Student: The target is the mRNA interferase RelE/StbE from Halanaerobiales, with this sequence: MKLKFHPEVKNDIDNLDGSVKPRLKSTLNKIKRSPELGKPLGNKSGIDLSGCLKIYFYRKKYRVVYQIMNEEEVMVWSVGKREDQVVYISAYKRILEKGR

The starting binder is a 78-residue helical miniprotein: QLEKNLSPAGRELVRLVREDQAEDAAEDPNSPAAQARRAVYEVMLQIVKKFPNLSDAAFESLIDRFTDAVFAIDEAND

This is the structural model for those sequences.
């Protein structure tokens, strides 16, 4: 599978501590190999991420929100801390922006 | 010490393992997850000791295997 990234994901990654970035790299490699390993997301509190998946990484403190777009491509919508709803809000806004 | 003469990816693997060891010690070193992760740390460090001259590509693959192993442990313990 080929990974594509929403442009704002660069900022998500740049905001991570340096110790987290190598963990993210390996997690993205896992998503490329086995994108089906993610947990399905749904609609929670008005944030509808149905059709998206999440994977936790680095002691389950961080997560990647992504979507299998077709047989060849996965879109990475956001990366962030598990405890922070910002990762879900960002993914939702980015999806709405592209899906008009 | 262990990092001396390692390639960049070899040094990265050792650093990631040691960071996880420190986090286990600071959080809960006796939890079932920490005990299982410790076995993974030991294997990774033994590979580095026994095969310090692996290629960067081989060490990058080991980093991916390390990440996969701790991911599975963390998923099984929640």

Where does it sit?

Tutor: Against a positively charged face of the target, made of a helical stretch from S19 to R33 and a strand-and-loop segment from Y56 to K61. The binder meets it mainly with helices 1 and 3. All structures and outcomes here are computed, and none comes from an assay.

Student: How does the binder mutation R37Y change binding?

Tutor: It erodes predicted binding. R37, on helix 2, sits near the like charge of target R59. Tyrosine removes that repulsion and rests against R59, and binder Y41 and D78 gain contacts too. However, binder E23 and E27 lose their salt bridges to R59, which may outweigh the gains. The starting design remains the template, the best so far, on which each mutation is made.

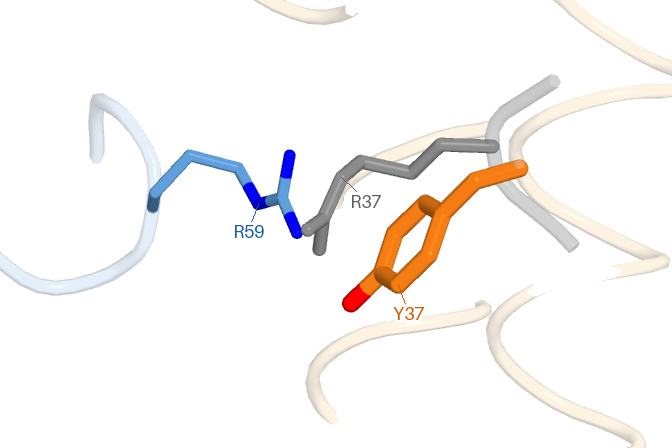
R37Y beside target R59, with the old side chain gray, the new one orange and the target's residues blue. Here and below, any dashes link polar atoms that lie close in one sampled model; the text counts only contacts that most of the models share.

Student: Is T67V, on helix 3, enhancing, neutral or detrimental?

Tutor: Strongly detrimental, by prediction. The binder's threonine touches target S26 and hydrogen-bonds to it. Valine has nearly the same shape but no hydroxyl, and the variant cannot be placed reliably on the target. That suggests this spot needs a polar partner for S26.

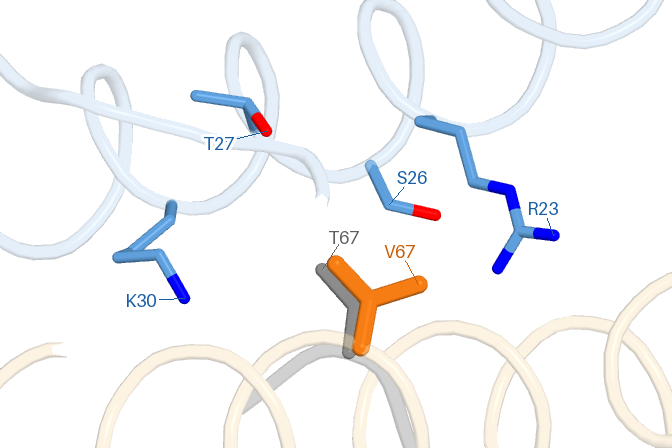
T67V laid onto the earlier design's pose, with target R23, S26, T27 and K30.

Student: Will the target be bound less tightly after D74E?

Tutor: Yes, less tightly in the model. Binder D74, late in helix 3, lies against target K60. Glutamate keeps the charge and adds a methylene, so reach may matter here, but the variant's placement is too uncertain to show why.

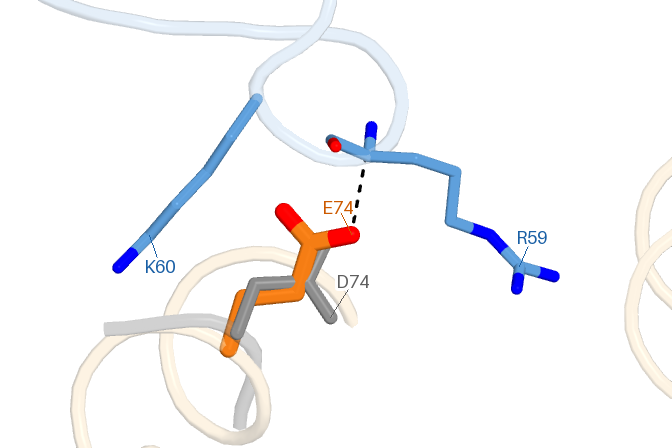
D74E with target R59 and K60.

Student: Relative to the template, is the design with L16Q and D64N a tighter or a looser binder?

Tutor: Much looser, as computed. L16, on helix 1, nestles against target P22 and R23, with a backbone hydrogen bond to R23. D64, on helix 3, hydrogen-bonds to target S26 and N29 and pairs with R33. The mutations make a greasy contact polar and remove a charge, and no dependable pose emerges. Either could be responsible.

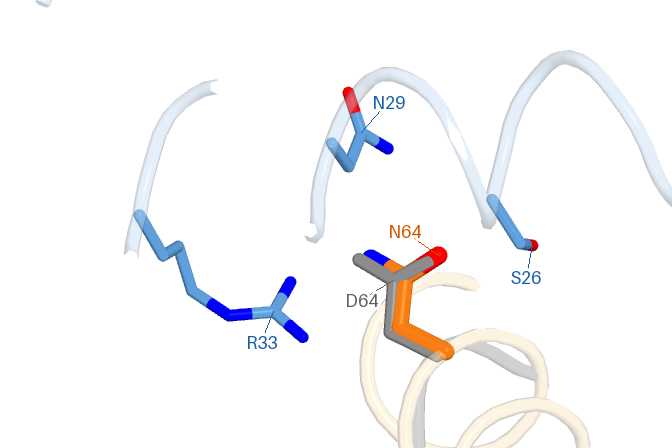
D64N laid onto the earlier design's pose, with target S26, N29 and R33.

Student: What do L16W and D24Q do to binding?

Tutor: They sharply erode predicted binding. Tryptophan may be too bulky for the leucine's place against target P22 and R23, while glutamine gives up the salt bridge from binder D24 to target R59. With the pose unresolved and the mutations made together, their shares cannot be separated.

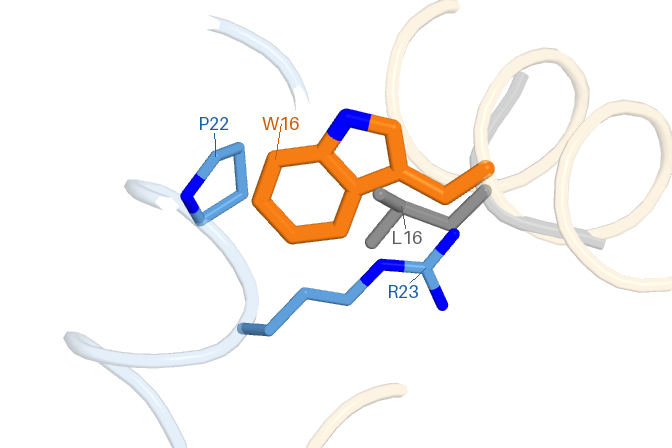
L16W laid onto the earlier design's pose, with target P22 and R23.

Student: How would you classify R65I with F71N, both on helix 3?

Tutor: Detrimental to predicted affinity. Binder R65 is near the like charge of target R33, and F71 leans on target K30. Isoleucine should remove the repulsion, while asparagine gives up the ring's broad surface. The model has no clear placement for the pair, so the cause stays open.

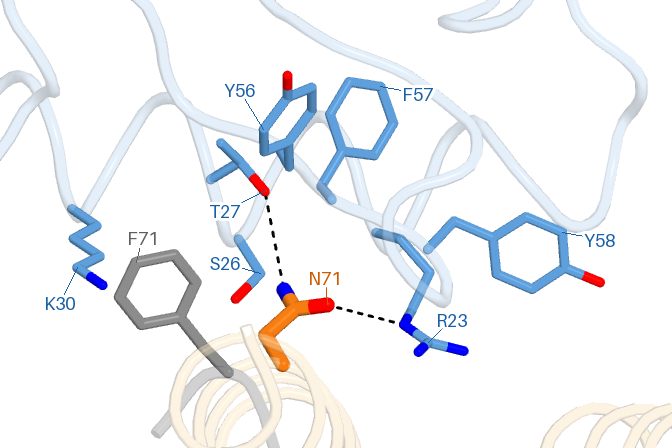
F71N with target residues including K30, F57 and Y58.

Student: Does L16P loosen the hold on the target?

Tutor: Yes, the predicted hold is far weaker. The leucine's fit against target P22 and R23 gives way to no trustworthy arrangement. Proline lacks a backbone NH and tends to kink helices, so the damage may extend to helix 1 itself.

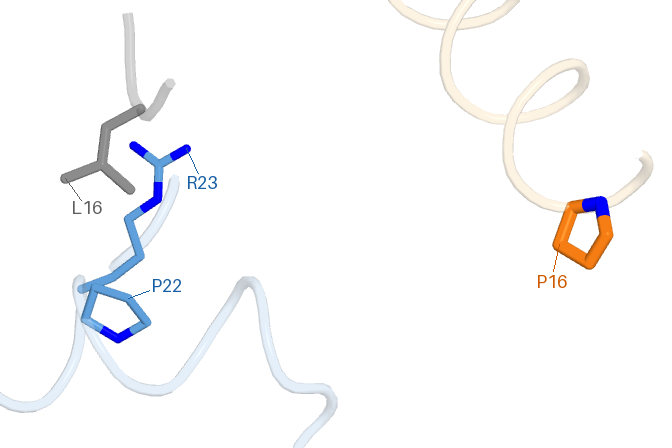
L16P laid onto the earlier design's pose, with target P22 and R23.

Student: Is the E23F design tighter or looser than the template?

Tutor: Much tighter, by prediction, and it becomes the template. Binder E23, on helix 1, lies against target Y58 and R59, hydrogen-bonds to Y58 and forms salt bridges with R59 and K61. Phenylalanine keeps only the packing on Y58 and R59. Binder E19 takes over hydrogen bonding to Y58, L16 slips off P22, and D64 trades its hydrogen bonds to S26 and N29 for packing against R33.

A tyrosine ring and an arginine's long stem offer plenty of nonpolar surface. Covering it is probably worth more than the glutamate's charge pairs, which come at the cost of shedding water.

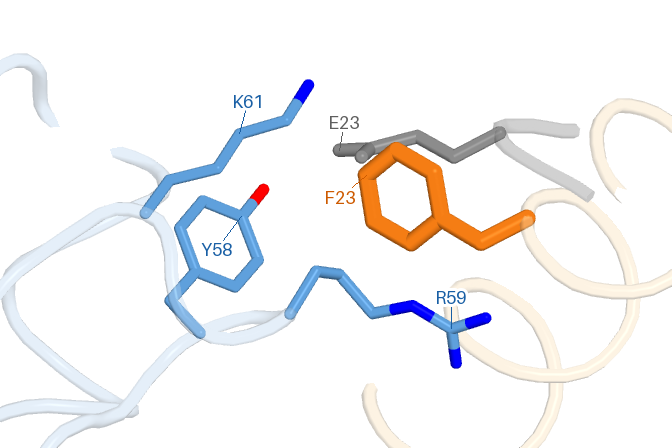
E23F with target Y58, R59 and K61.

Student: What effect does D68N have on this new template?

Tutor: It erodes modelled binding severely. Binder D68, on helix 3, makes salt bridges to target K30 and R33. Asparagine is about the same size but neutral, and the complex no longer settles into a credible pose. The negative charge therefore seems to be what counts.

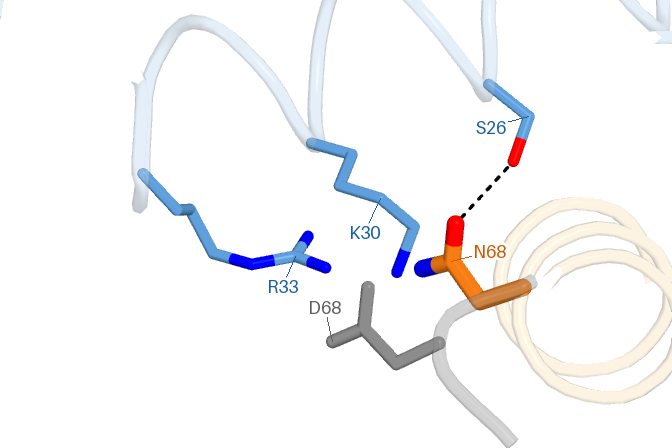
D68N with target S26, K30 and R33.

Student: Are D64E and F66W together enhancing, neutral or detrimental?

Tutor: Highly detrimental in the prediction. Binder D64 sits against target R33 in a salt bridge, while F66, also on helix 3, only grazes target R23. Both side chains grow, which might misplace the acid or crowd the binder's helices. The resulting pose is too doubtful to tell.

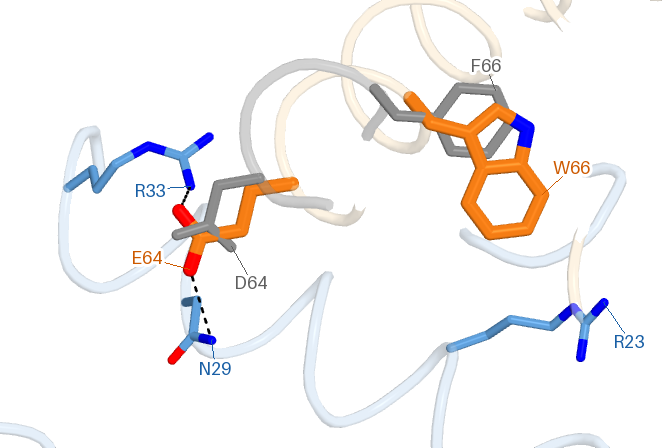
D64E and F66W with target R23, N29 and R33.

Student: Will binding be weaker with T67N and F71D?

Tutor: No, it is predicted to be stronger, and this design becomes the template. Where binder T67 engages only target S26, asparagine touches and hydrogen-bonds to both R23 and S26. At 71, the ring against target K30 gives way to an aspartate that meets F57 and hydrogen-bonds to the backbone of Y58.

Elsewhere, binder D20 gains a backbone hydrogen bond with R59 and D64 returns to S26, while E19 leaves Y58 and E27 leaves R59. Short polar side chains seem to suit this region by tying helix 3 to both parts of the site, though the credit belongs to the pair.

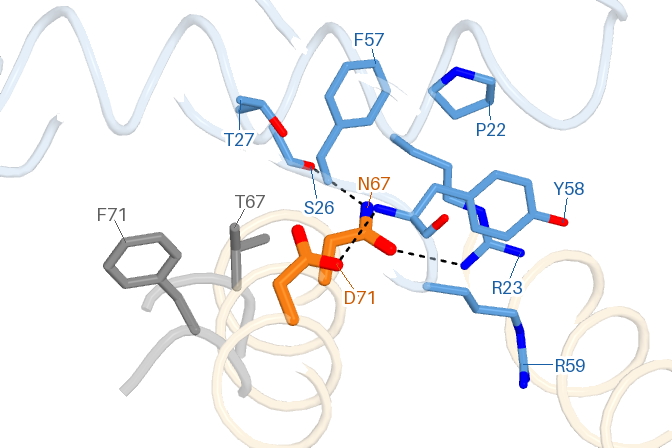
T67N and F71D with target residues including R23, S26, F57 and Y58.

Student: Does D20N, on helix 1, make a tighter or a looser binder?

Tutor: Looser, as modelled. Binder D20 has a salt bridge to target R23 and that backbone hydrogen bond with R59. Asparagine is left hydrogen-bonding only to R23. Binder E19 and E27 regain their links to Y58 and R59, but these apparently do not make up for an acid between the target's arginines.

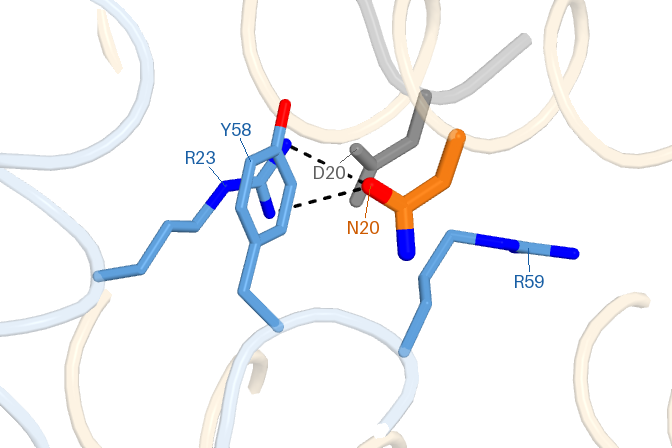
D20N with target R23, Y58 and R59.

Student: How does R15K change binding?

Tutor: It leaves predicted binding about as it is. Binder R15, on helix 1, just brushes target P22, and lysine makes no lasting contact. Binder R37 comes to rest against R59, without evident benefit. Position 15 looks peripheral, and the template keeps its arginine.

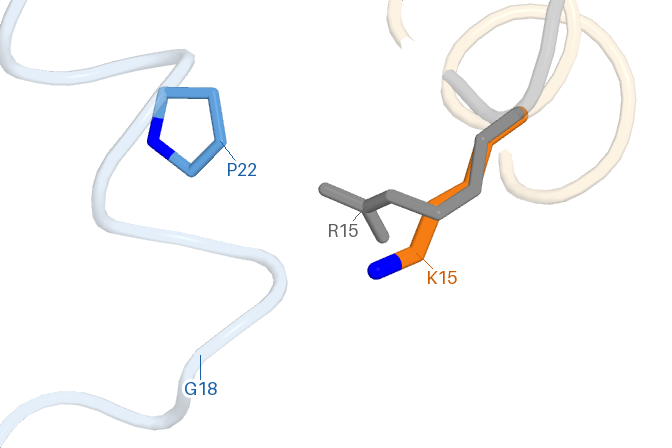
R15K with target G18 and P22.

Student: How would you classify F66Q?

Tutor: Neutral, by prediction, so it is not carried forward. Binder F66 hardly reaches target R23, and glutamine has no consistent partner on the target. Binder E19 gains a hydrogen bond to Y58 and R37 meets R59, while D74 loses a hydrogen bond to the R59 backbone. The ring seems to add little to the interface.

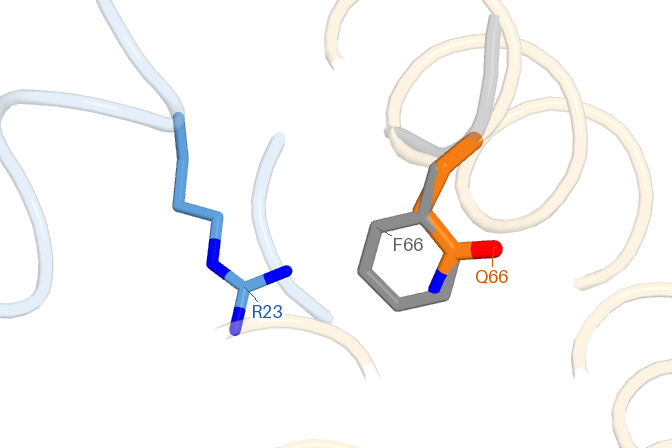
F66Q with target R23.

Student: Will the target be held less tightly after F23M?

Tutor: No, more tightly in the model, and this is the new template. Methionine covers target Y58 and R59 as phenylalanine does, while binder E27 recovers its salt bridge to R59 and R37 settles against that arginine. A slimmer, flexible side chain may keep the nonpolar contact while leaving room for its neighbors.

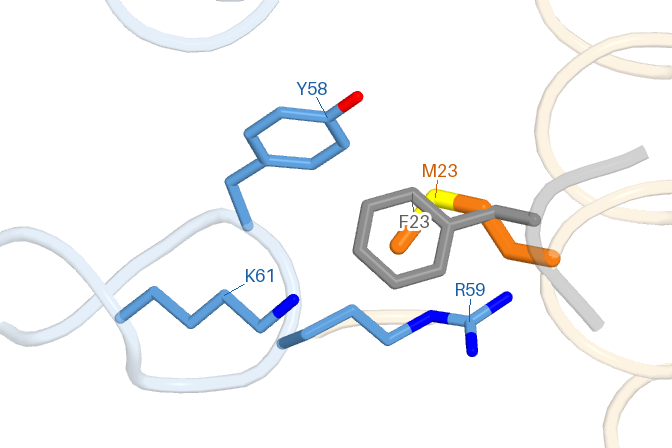
F23M with target Y58, R59 and K61.

Student: And M23E with N67T, tighter or looser?

Tutor: Far looser, as computed. Both restore starting residues while D71 stays. Glutamate still lies against target Y58 and R59, adding a hydrogen bond to Y58 and a salt bridge to R59. Threonine touches S26 but loses the asparagine's hydrogen bonds and its reach to R23. Binder D64 gains a salt bridge to R33, and R37 comes away from R59.

Extra salt bridges thus need not improve a design. The result fits a nonpolar preference at 23, although the change at 67 may contribute too.

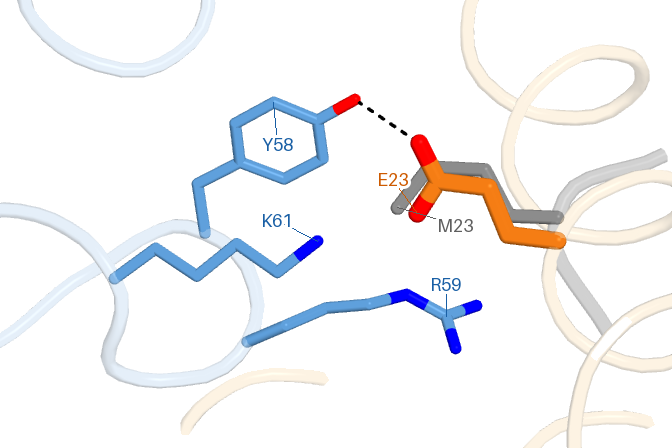
M23E with target Y58, R59 and K61.

Student: What do D68K and D74E do to binding?

Tutor: They greatly erode predicted binding, leaving no convincing pose. Binder D68 pairs with target R33, so lysine turns attraction into likely repulsion. D74 now rests on target R59 and hydrogen-bonds to its backbone, a fit that a longer acid may miss. Each position also fared poorly when mutated alone in an earlier template, so both may contribute.

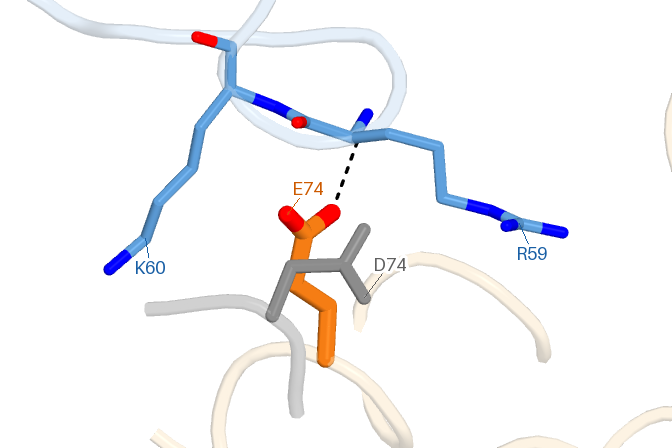
D74E with target R59 and K60.

Student: Which design is best overall?

Tutor: The one carrying E23M, T67N and F71D. It has a confidently modelled interface and is predicted to bind far better than the start: QLEKNLSPAGRELVRLVREDQAMDAAEDPNSPAAQARRAVYEVMLQIVKKFPNLSDAAFESLIDRFNDAVDAIDEAND

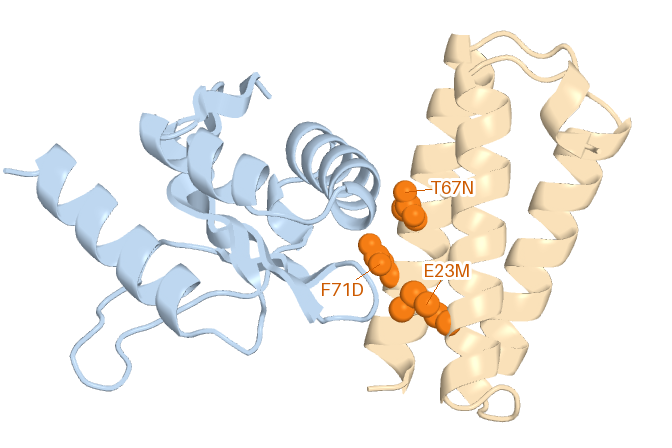
The whole final complex, with the target pale blue, the binder pale orange and the side chains that differ from the start as orange spheres.

Student: So what does this target want from a binder?

Tutor: The predictions favor an acidic surface with well-placed nonpolar contacts. On binder helix 1, that means a nonpolar residue at 23 over target Y58 and R59, with methionine ahead of phenylalanine, and an aspartate at 20 for R23. Leucine at 16 is worth keeping against P22 and R23, though only proline was tested there alone.

On helix 3, they favor aspartate at 68 for target R33 and the short acid at 74 beside R59. They also favor asparagine at 67, bonding to R23 and S26, together with aspartate at 71, bonding to the Y58 backbone. Binder D24, E27, E75 and D78 pair with the basic stretch from R59 to K61, and D64 meets S26 and N29, though none was mutated alone. Positions 15 and 66 tolerate lysine and glutamine, respectively.

They disfavor neutralizing D20 or D68, lengthening D74, putting valine at 67 or placing proline at 16. They also caution against removing a like charge without watching its neighbors, since tyrosine at 37 costs the binder salt bridges to target R59.